Q: The target is an H15 domain-containing protein from Methanomassiliicoccales: MTLGPTAFILEFVRTHSGVTSRQICDAYSEHLGHRCNHASMTTRLKMLSMQQRIVRGGMPGRYIYSGVKE

The starting binder is a nanobody: QVQLQESGGGLVQPGGSLRLSCAASGSISSMIFMGWYRQTPGNQRELVATILSSGSALYADSLKGRFTISRENAENTVYLQMNSLKPEDTAIYYCKYVQFSSGGKLETYWGQGTQVTVSS

A model of the two together, with the target as the first chain:
Amino acid sequence: MTLGPTAFILEFVRTHSGVTSRQICDAYSEHLGHRCNHASMTTRLKMLSMQQRIVRGGMPGRYIYSGVKE
Amino acid sequence: QVQLQESGGGLVQPGGSLRLSCAASGSISSMIFMGWYRQTPGNQRELVATILSSGSALYADSLKGRFTISRENAENTVYLQMNSLKPEDTAIYYCKYVQFSSGGKLETYWGQGTQVTVSS
């Protein structure tokens, strides 16, 4: 496992476009085998999208996330 | 309903190798990952390795380098190659399958577990 949840997030959104933070958090929790903190996940997703490592779409309160194309 | 068929566990001497297999069948949908978890008495199941639908593998840090997870492409079958086994690897190993159902909810399925015992 690489550092924190970032490796999981990047690989997950490469194959599953348009996912919500809840869906990402739930999938990561299943990977870990215990509940992850949803607020921490949301903060990380915002950071990754600001860094252009993932794409954030949708509207406030209903953001969706996808992988960066090519 | 997804069914998981596990195989490959058993008794092995320290330094030995085992290869676990897990085949998923039934109502297969959009797979997120398959993986292996292990449990010793008195402890929670701990992550060993997962392989995502992309083919990327993620490992628990403590096991890096000794275990390799792999996947048959057109099959929903994963393998855990365990090398250089140590007595502390003794545990019940569980296969896990996670997918999206229609509607975007997660479905989690577990195998029945297979005992791996590493002892002289």

Where do they meet?

A: Mostly on the target's helices, around Phe8, Glu11, Phe12 and Thr15 and from Gln23 to His31, with loop residues such as His16 alongside. All three CDRs and some framework residues take part. Numbering is sequential along each chain, not by an antibody scheme. Every structure and outcome here comes from computational prediction, with no assay behind it.

Q: What does Thr108Gly do in the binder's CDR3?

A: It is predicted to impair binding. Thr108 hydrogen-bonds to target Glu30 and rests against it, whereas glycine has no side chain and keeps no steady contact.

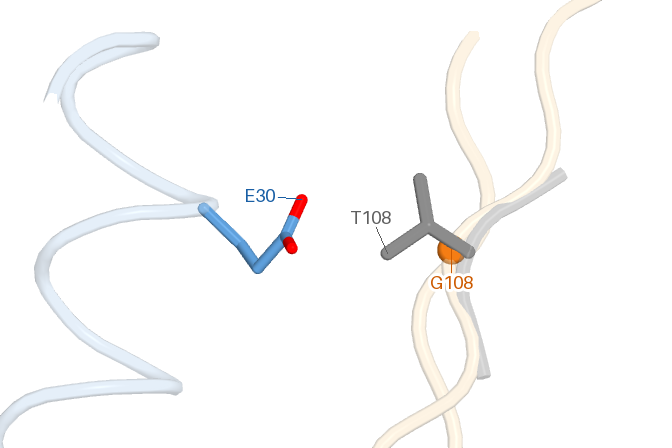
Thr108Gly beside target Glu30, with the old side chain gray, the new one orange and target residues blue. In every panel, a dashed line is a polar contact in that particular model; the text counts only contacts that most of the models share.

Q: And Leu52Phe in CDR2?

A: It is predicted to be neutral, so the parent, the best design so far, stays. The ring keeps leucine's contacts with target Phe8 and Glu11 and adds Phe12. However, binder Ser30 and Met31 lose their hydrogen bonds to target His16, which may offset the gain.

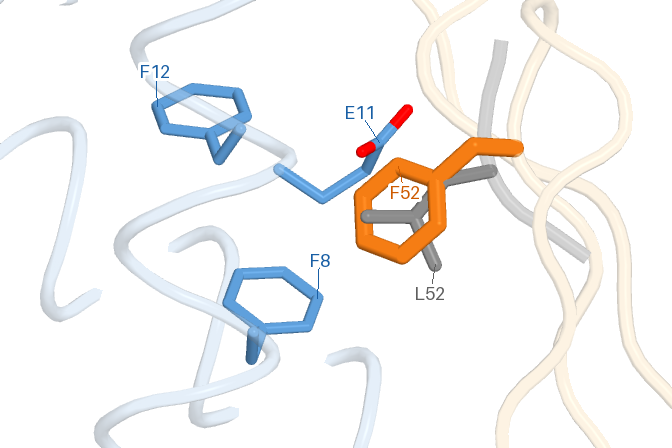
Leu52Phe with target Phe8, Glu11 and Phe12.

Q: How does Leu106Phe in CDR3 fare?

A: It ranks far lower. Leu106 lies against target Asp26 and Ala27, and the mutant cannot be placed reliably on the target. The ring may be too bulky so close to the helix.

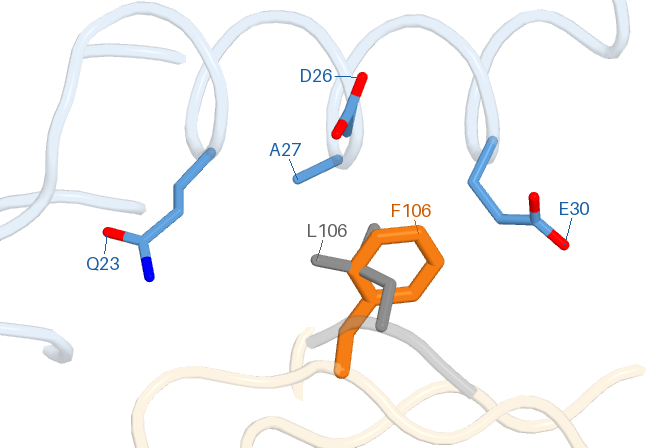
Leu106Phe near target Asp26 and Ala27.

Q: What about Leu106Val?

A: This substitution is predicted to improve binding, and the mutant becomes the parent. Valine touches the same target residues, Asp26 and Ala27, so the contacts alone do not explain the gain. A shorter nonpolar side chain may fit more comfortably.

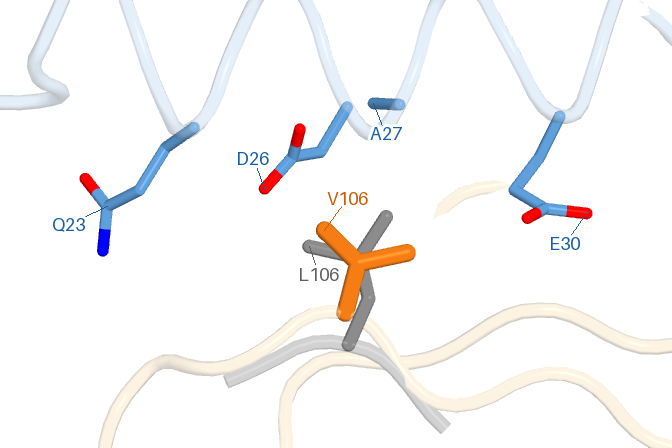
Leu106Val near target Asp26 and Ala27.

Q: And Val106Thr?

A: It is computed to be unfavorable, so valine stays. Threonine has a similar shape but only grazes target Asp26 and Ala27. Trading a methyl for a hydroxyl probably weakens the nonpolar packing.

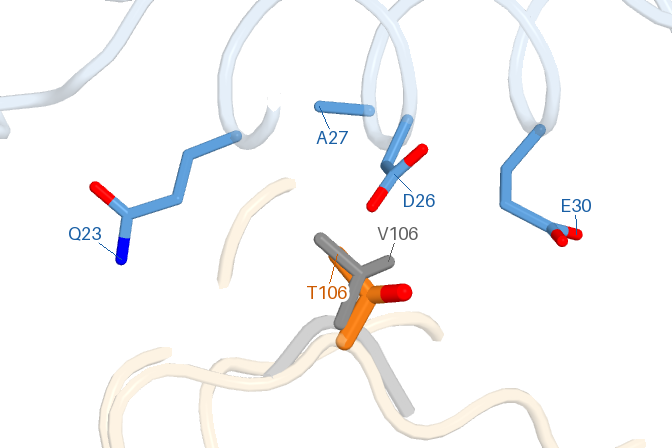
Val106Thr near target Asp26 and Ala27.

Q: What happens with Leu52Gly?

A: It is predicted to be strongly deleterious. In this parent, Leu52 nestles against target Phe8, Glu11 and Phe12, while glycine merely brushes Glu11. Binder Ser54 gains hydrogen bonds to target Glu11 and Arg14, but these apparently cannot replace the hydrophobic contact.

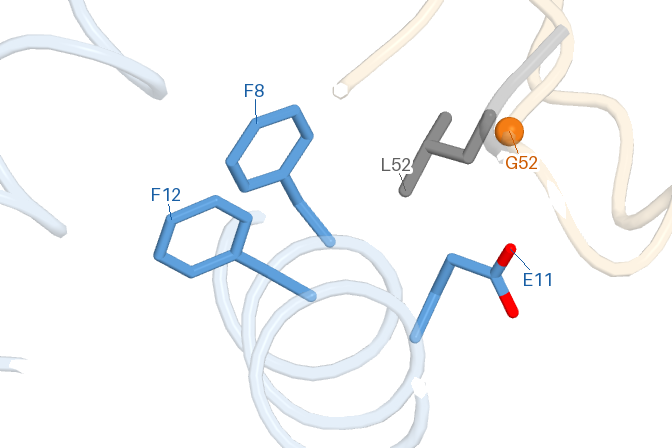
Leu52Gly with target Phe8, Glu11 and Phe12.

Q: How about Ile32Leu in CDR1?

A: The mutant ranks lower. The side chain keeps target Phe12 but trades Ala27 for His16, and binder Ser30 loses its hydrogen bond to that histidine. Isoleucine's branching seems better suited to bridging target Phe12 and Ala27.

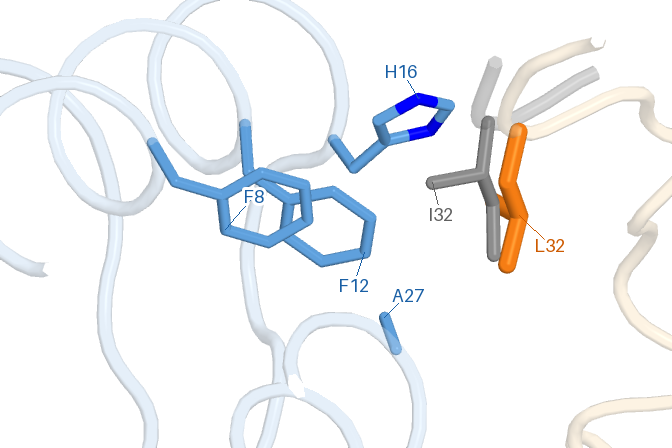
Ile32Leu among target Phe8, Phe12, His16 and Ala27.

Q: What does Ser56Arg + Leu58Lys do in CDR2?

A: The pair is predicted to impair binding severely. Arg56 replaces serine's hydrogen bond to target Glu11 with a salt bridge, but Lys58 touches target Thr2 instead of Leu3, Phe8 and His31. Binder framework residue Tyr37 also loses its hydrogen bonds to the target backbone at Glu30 and His31. Putting a charge on a largely nonpolar patch is a plausible cause, though neither substitution is isolated.

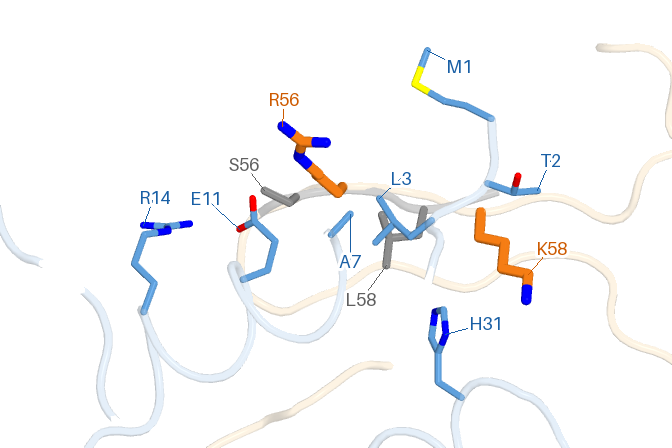
Ser56Arg + Leu58Lys with target Thr2, Leu3, Glu11 and His31.

Q: What about Phe100His + Val106Ser in CDR3?

A: Together they are computed to be highly unfavorable. In the parent, Phe100 covers target Phe12, His16, Val19 and Gln23, and Val106 meets Asp26 and Ala27. The mutant has no dependable binding geometry. Making both side chains more polar may cost too much packing, but their effects cannot be separated.

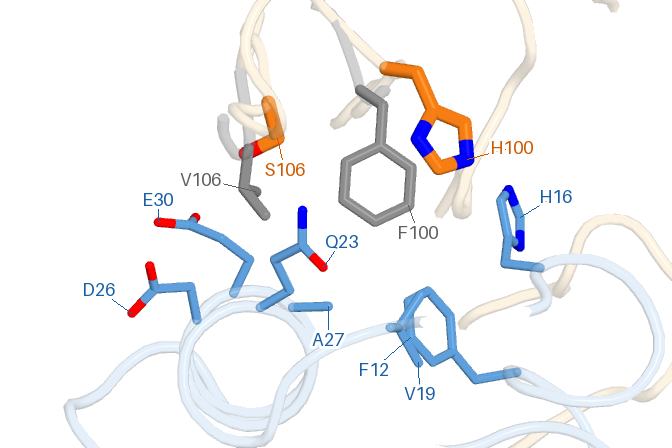
Phe100His + Val106Ser laid onto the parent's pose, near target Phe12, His16, Val19, Gln23, Asp26 and Ala27.

Q: And Leu58Pro + Tyr59Ser in CDR2?

A: That mutant ranks far below the parent. Pro58 keeps target Leu3 but loses Phe8 and His31, while position 59 makes only glancing contact before and after. Binder Tyr37 again loses its hydrogen bonds to the target backbone. Lost leucine packing or a backbone distorted by proline could be responsible, but Ser59 may contribute.

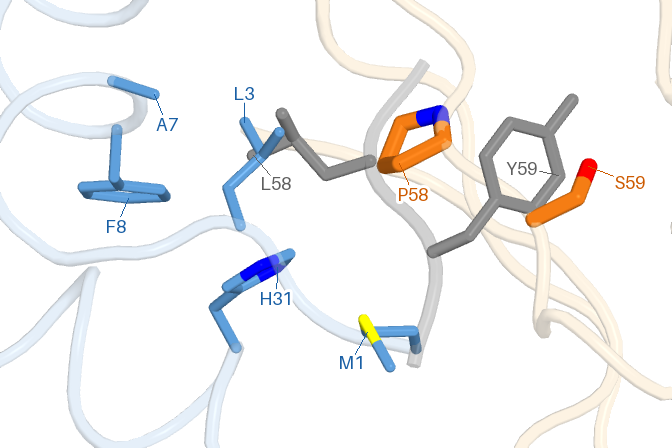
Leu58Pro + Tyr59Ser with target Met1, Leu3, Phe8 and His31.

Q: How does Ser53Asn fare in the same loop?

A: It is predicted to be highly deleterious. Ser53 hydrogen-bonds to target Thr15, whereas asparagine finds no lasting partner. Binder Tyr37 and Leu47 also lose their packing against target His31. Although both side chains are polar, the longer amide probably cannot match the geometry of the small hydroxyl.

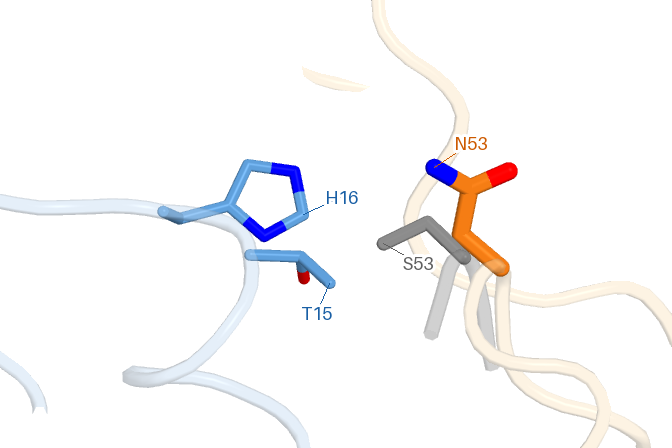
Ser53Asn beside target Thr15 and His16.

Q: What happens with Lys96Arg in CDR3?

A: Binding is predicted to be greatly impaired. Like lysine, arginine rests against target Glu30, forms a salt bridge with it and hydrogen-bonds to its backbone, so the local contacts do not explain the drop. Elsewhere, binder Phe33 and Leu58 lose target Phe8, and Tyr37 loses its packing against target His31. The larger charged group may nudge the interface out of alignment.

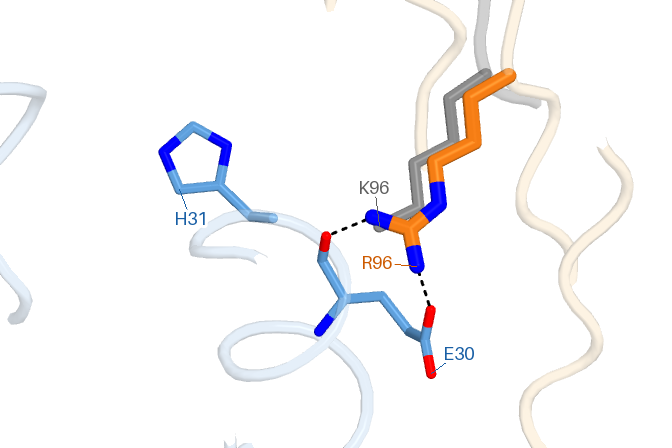
Lys96Arg beside target Glu30 and His31.

Q: And Phe33Asn in CDR1?

A: It ranks much lower. Phe33 spans target Phe8, Glu30 and His31, and with asparagine there the prediction cannot settle on a bound position. A small polar amide presumably cannot fill the space that the ring occupies between the helices.

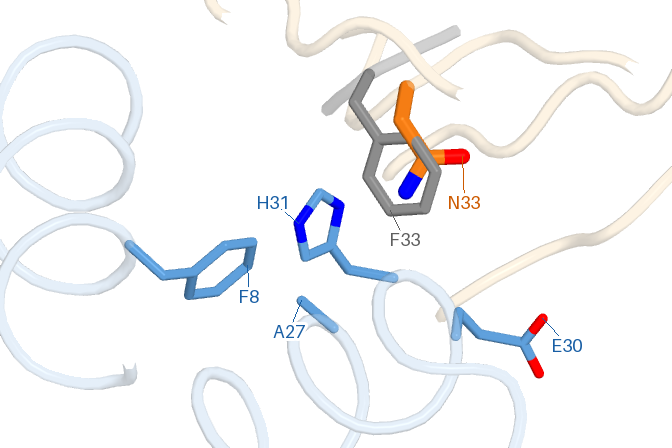
Phe33Asn among target Phe8, Ala27, Glu30 and His31.

Q: What does Ser56Phe do in CDR2?

A: It is predicted to be beneficial, and it joins Val106 in the new parent. Serine's hydrogen bond to target Glu11 is gone, but the ring still lies against that residue and also reaches Ala7. Covering the alanine methyl and the nonpolar stem of the glutamate may be worth more than the lost bond.

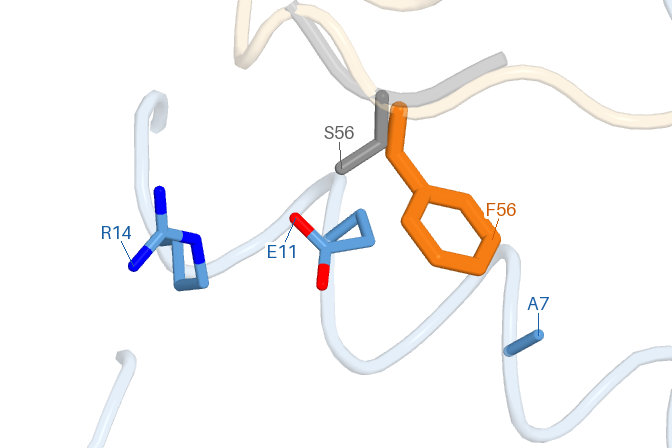
Ser56Phe with target Ala7, Glu11 and Arg14.

Q: How about Phe56Trp + Phe100Tyr?

A: This combination is computed to be very unfavorable. The parent's Phe56 touches target Ala7 and Glu11, and its Phe100 touches Phe12, His16, Val19 and Gln23. The mutant's placement is too uncertain to assign contacts. Both rings grow and gain a polar group, so crowding or poorly satisfied polarity at either site could be the cause.

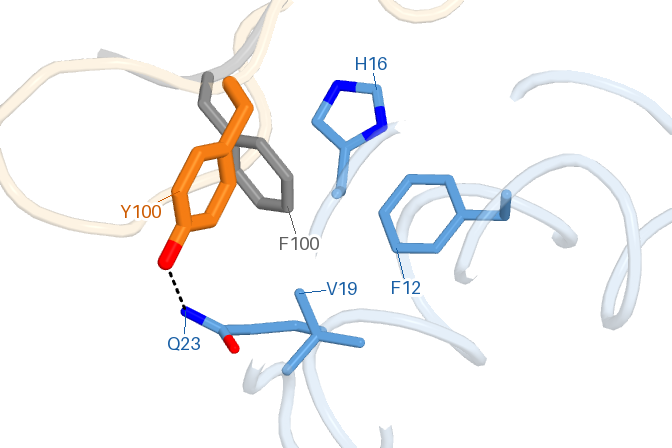
The Phe100Tyr substitution with target Phe12, His16, Val19 and Gln23.

Q: And Gln99Lys in CDR3?

A: It ranks about level with the parent and is not kept. Neither side chain makes a persistent contact with the target, which probably explains the tolerance. Binder Ser30 and Ser53 lose their hydrogen bonds to target His16 and Thr15, with no evident cost.

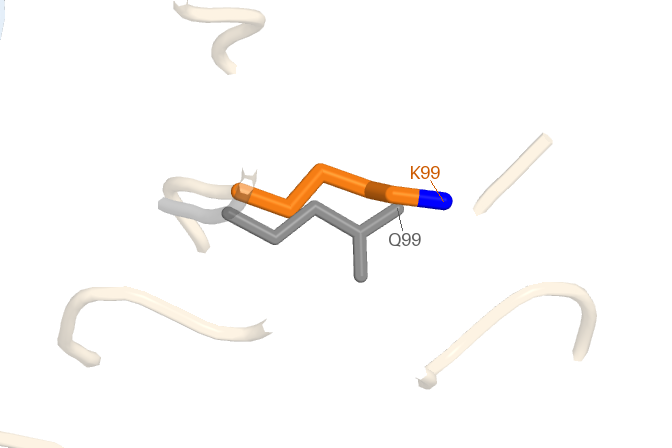
Gln99Lys, with no target residue close enough to be drawn.

Q: What about Phe56Val?

A: It is predicted to be deleterious, so phenylalanine stays. Valine keeps target Glu11 but loses Ala7, suggesting that this position needs reach as well as nonpolar character.

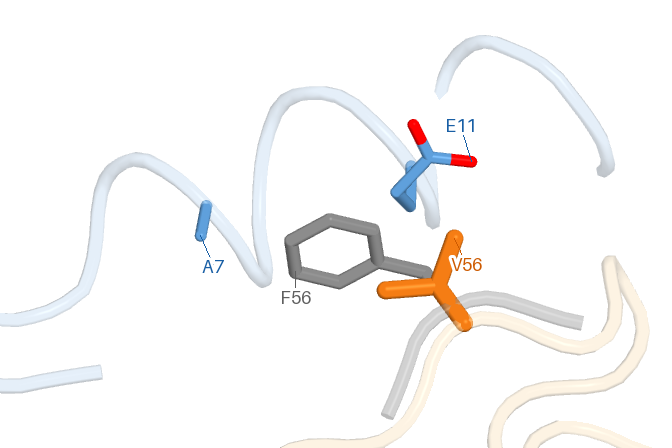
Phe56Val beside target Ala7 and Glu11.

Q: How does Ser30Asn + Phe100Leu fare, in CDR1 and CDR3?

A: The mutant ranks higher, and both substitutions are kept. Asn30 preserves the hydrogen bond to target His16 and adds packing against it. Leu100 retains only target Gln23, giving up Phe12, His16 and Val19, while binder Val106 gains contact with Gln23. A closer fit at His16 or an easier fit for CDR3 may outweigh those losses, but neither substitution can be credited alone.

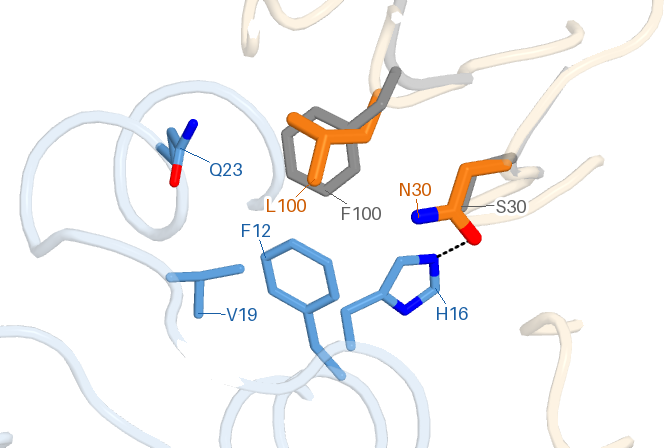
Ser30Asn + Phe100Leu with target Phe12, His16, Val19 and Gln23.

Q: Which design ranks highest overall?

A: The one carrying Ser30Asn + Ser56Phe + Phe100Leu + Leu106Val. It ranks far above the start, and its interface is predicted with confidence. Its sequence is: QVQLQESGGGLVQPGGSLRLSCAASGSISNMIFMGWYRQTPGNQRELVATILSSGFALYADSLKGRFTISRENAENTVYLQMNSLKPEDTAIYYCKYVQLSSGGKVETYWGQGTQVTVSS

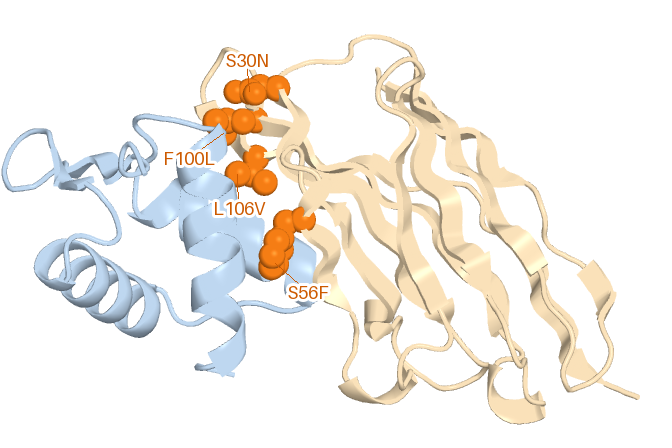
The whole final complex, with the target pale blue, the binder pale orange and the side chains that differ from the start as orange spheres.

Q: So what does this target want from a binder?

A: The predictions favor well-fitted nonpolar side chains over target Phe8, Phe12, Ala27 and His31, supplied by binder Ile32, Phe33, Leu52 and Leu58. Phenylalanine is tolerated at binder position 52 and preferred at 56, where it reaches target Ala7. Position 106 does best with a compact, nonpolar valine, and Asn30 and Leu100 are favored as a pair.

Around that core, they favor keeping binder Ser53 on target Thr15, and binder Lys96 and Thr108 on target Glu30. They disfavor glycine at 52 or 108, a small polar residue at 33, and a ring or hydroxyl at 106. Lysine or proline at 58 and polar rings at 100 are suspect too, though seen only in double mutants. Even conservative substitutions at 32, 53 and 96 are predicted to impair binding, so shape appears to matter as much as chemical class.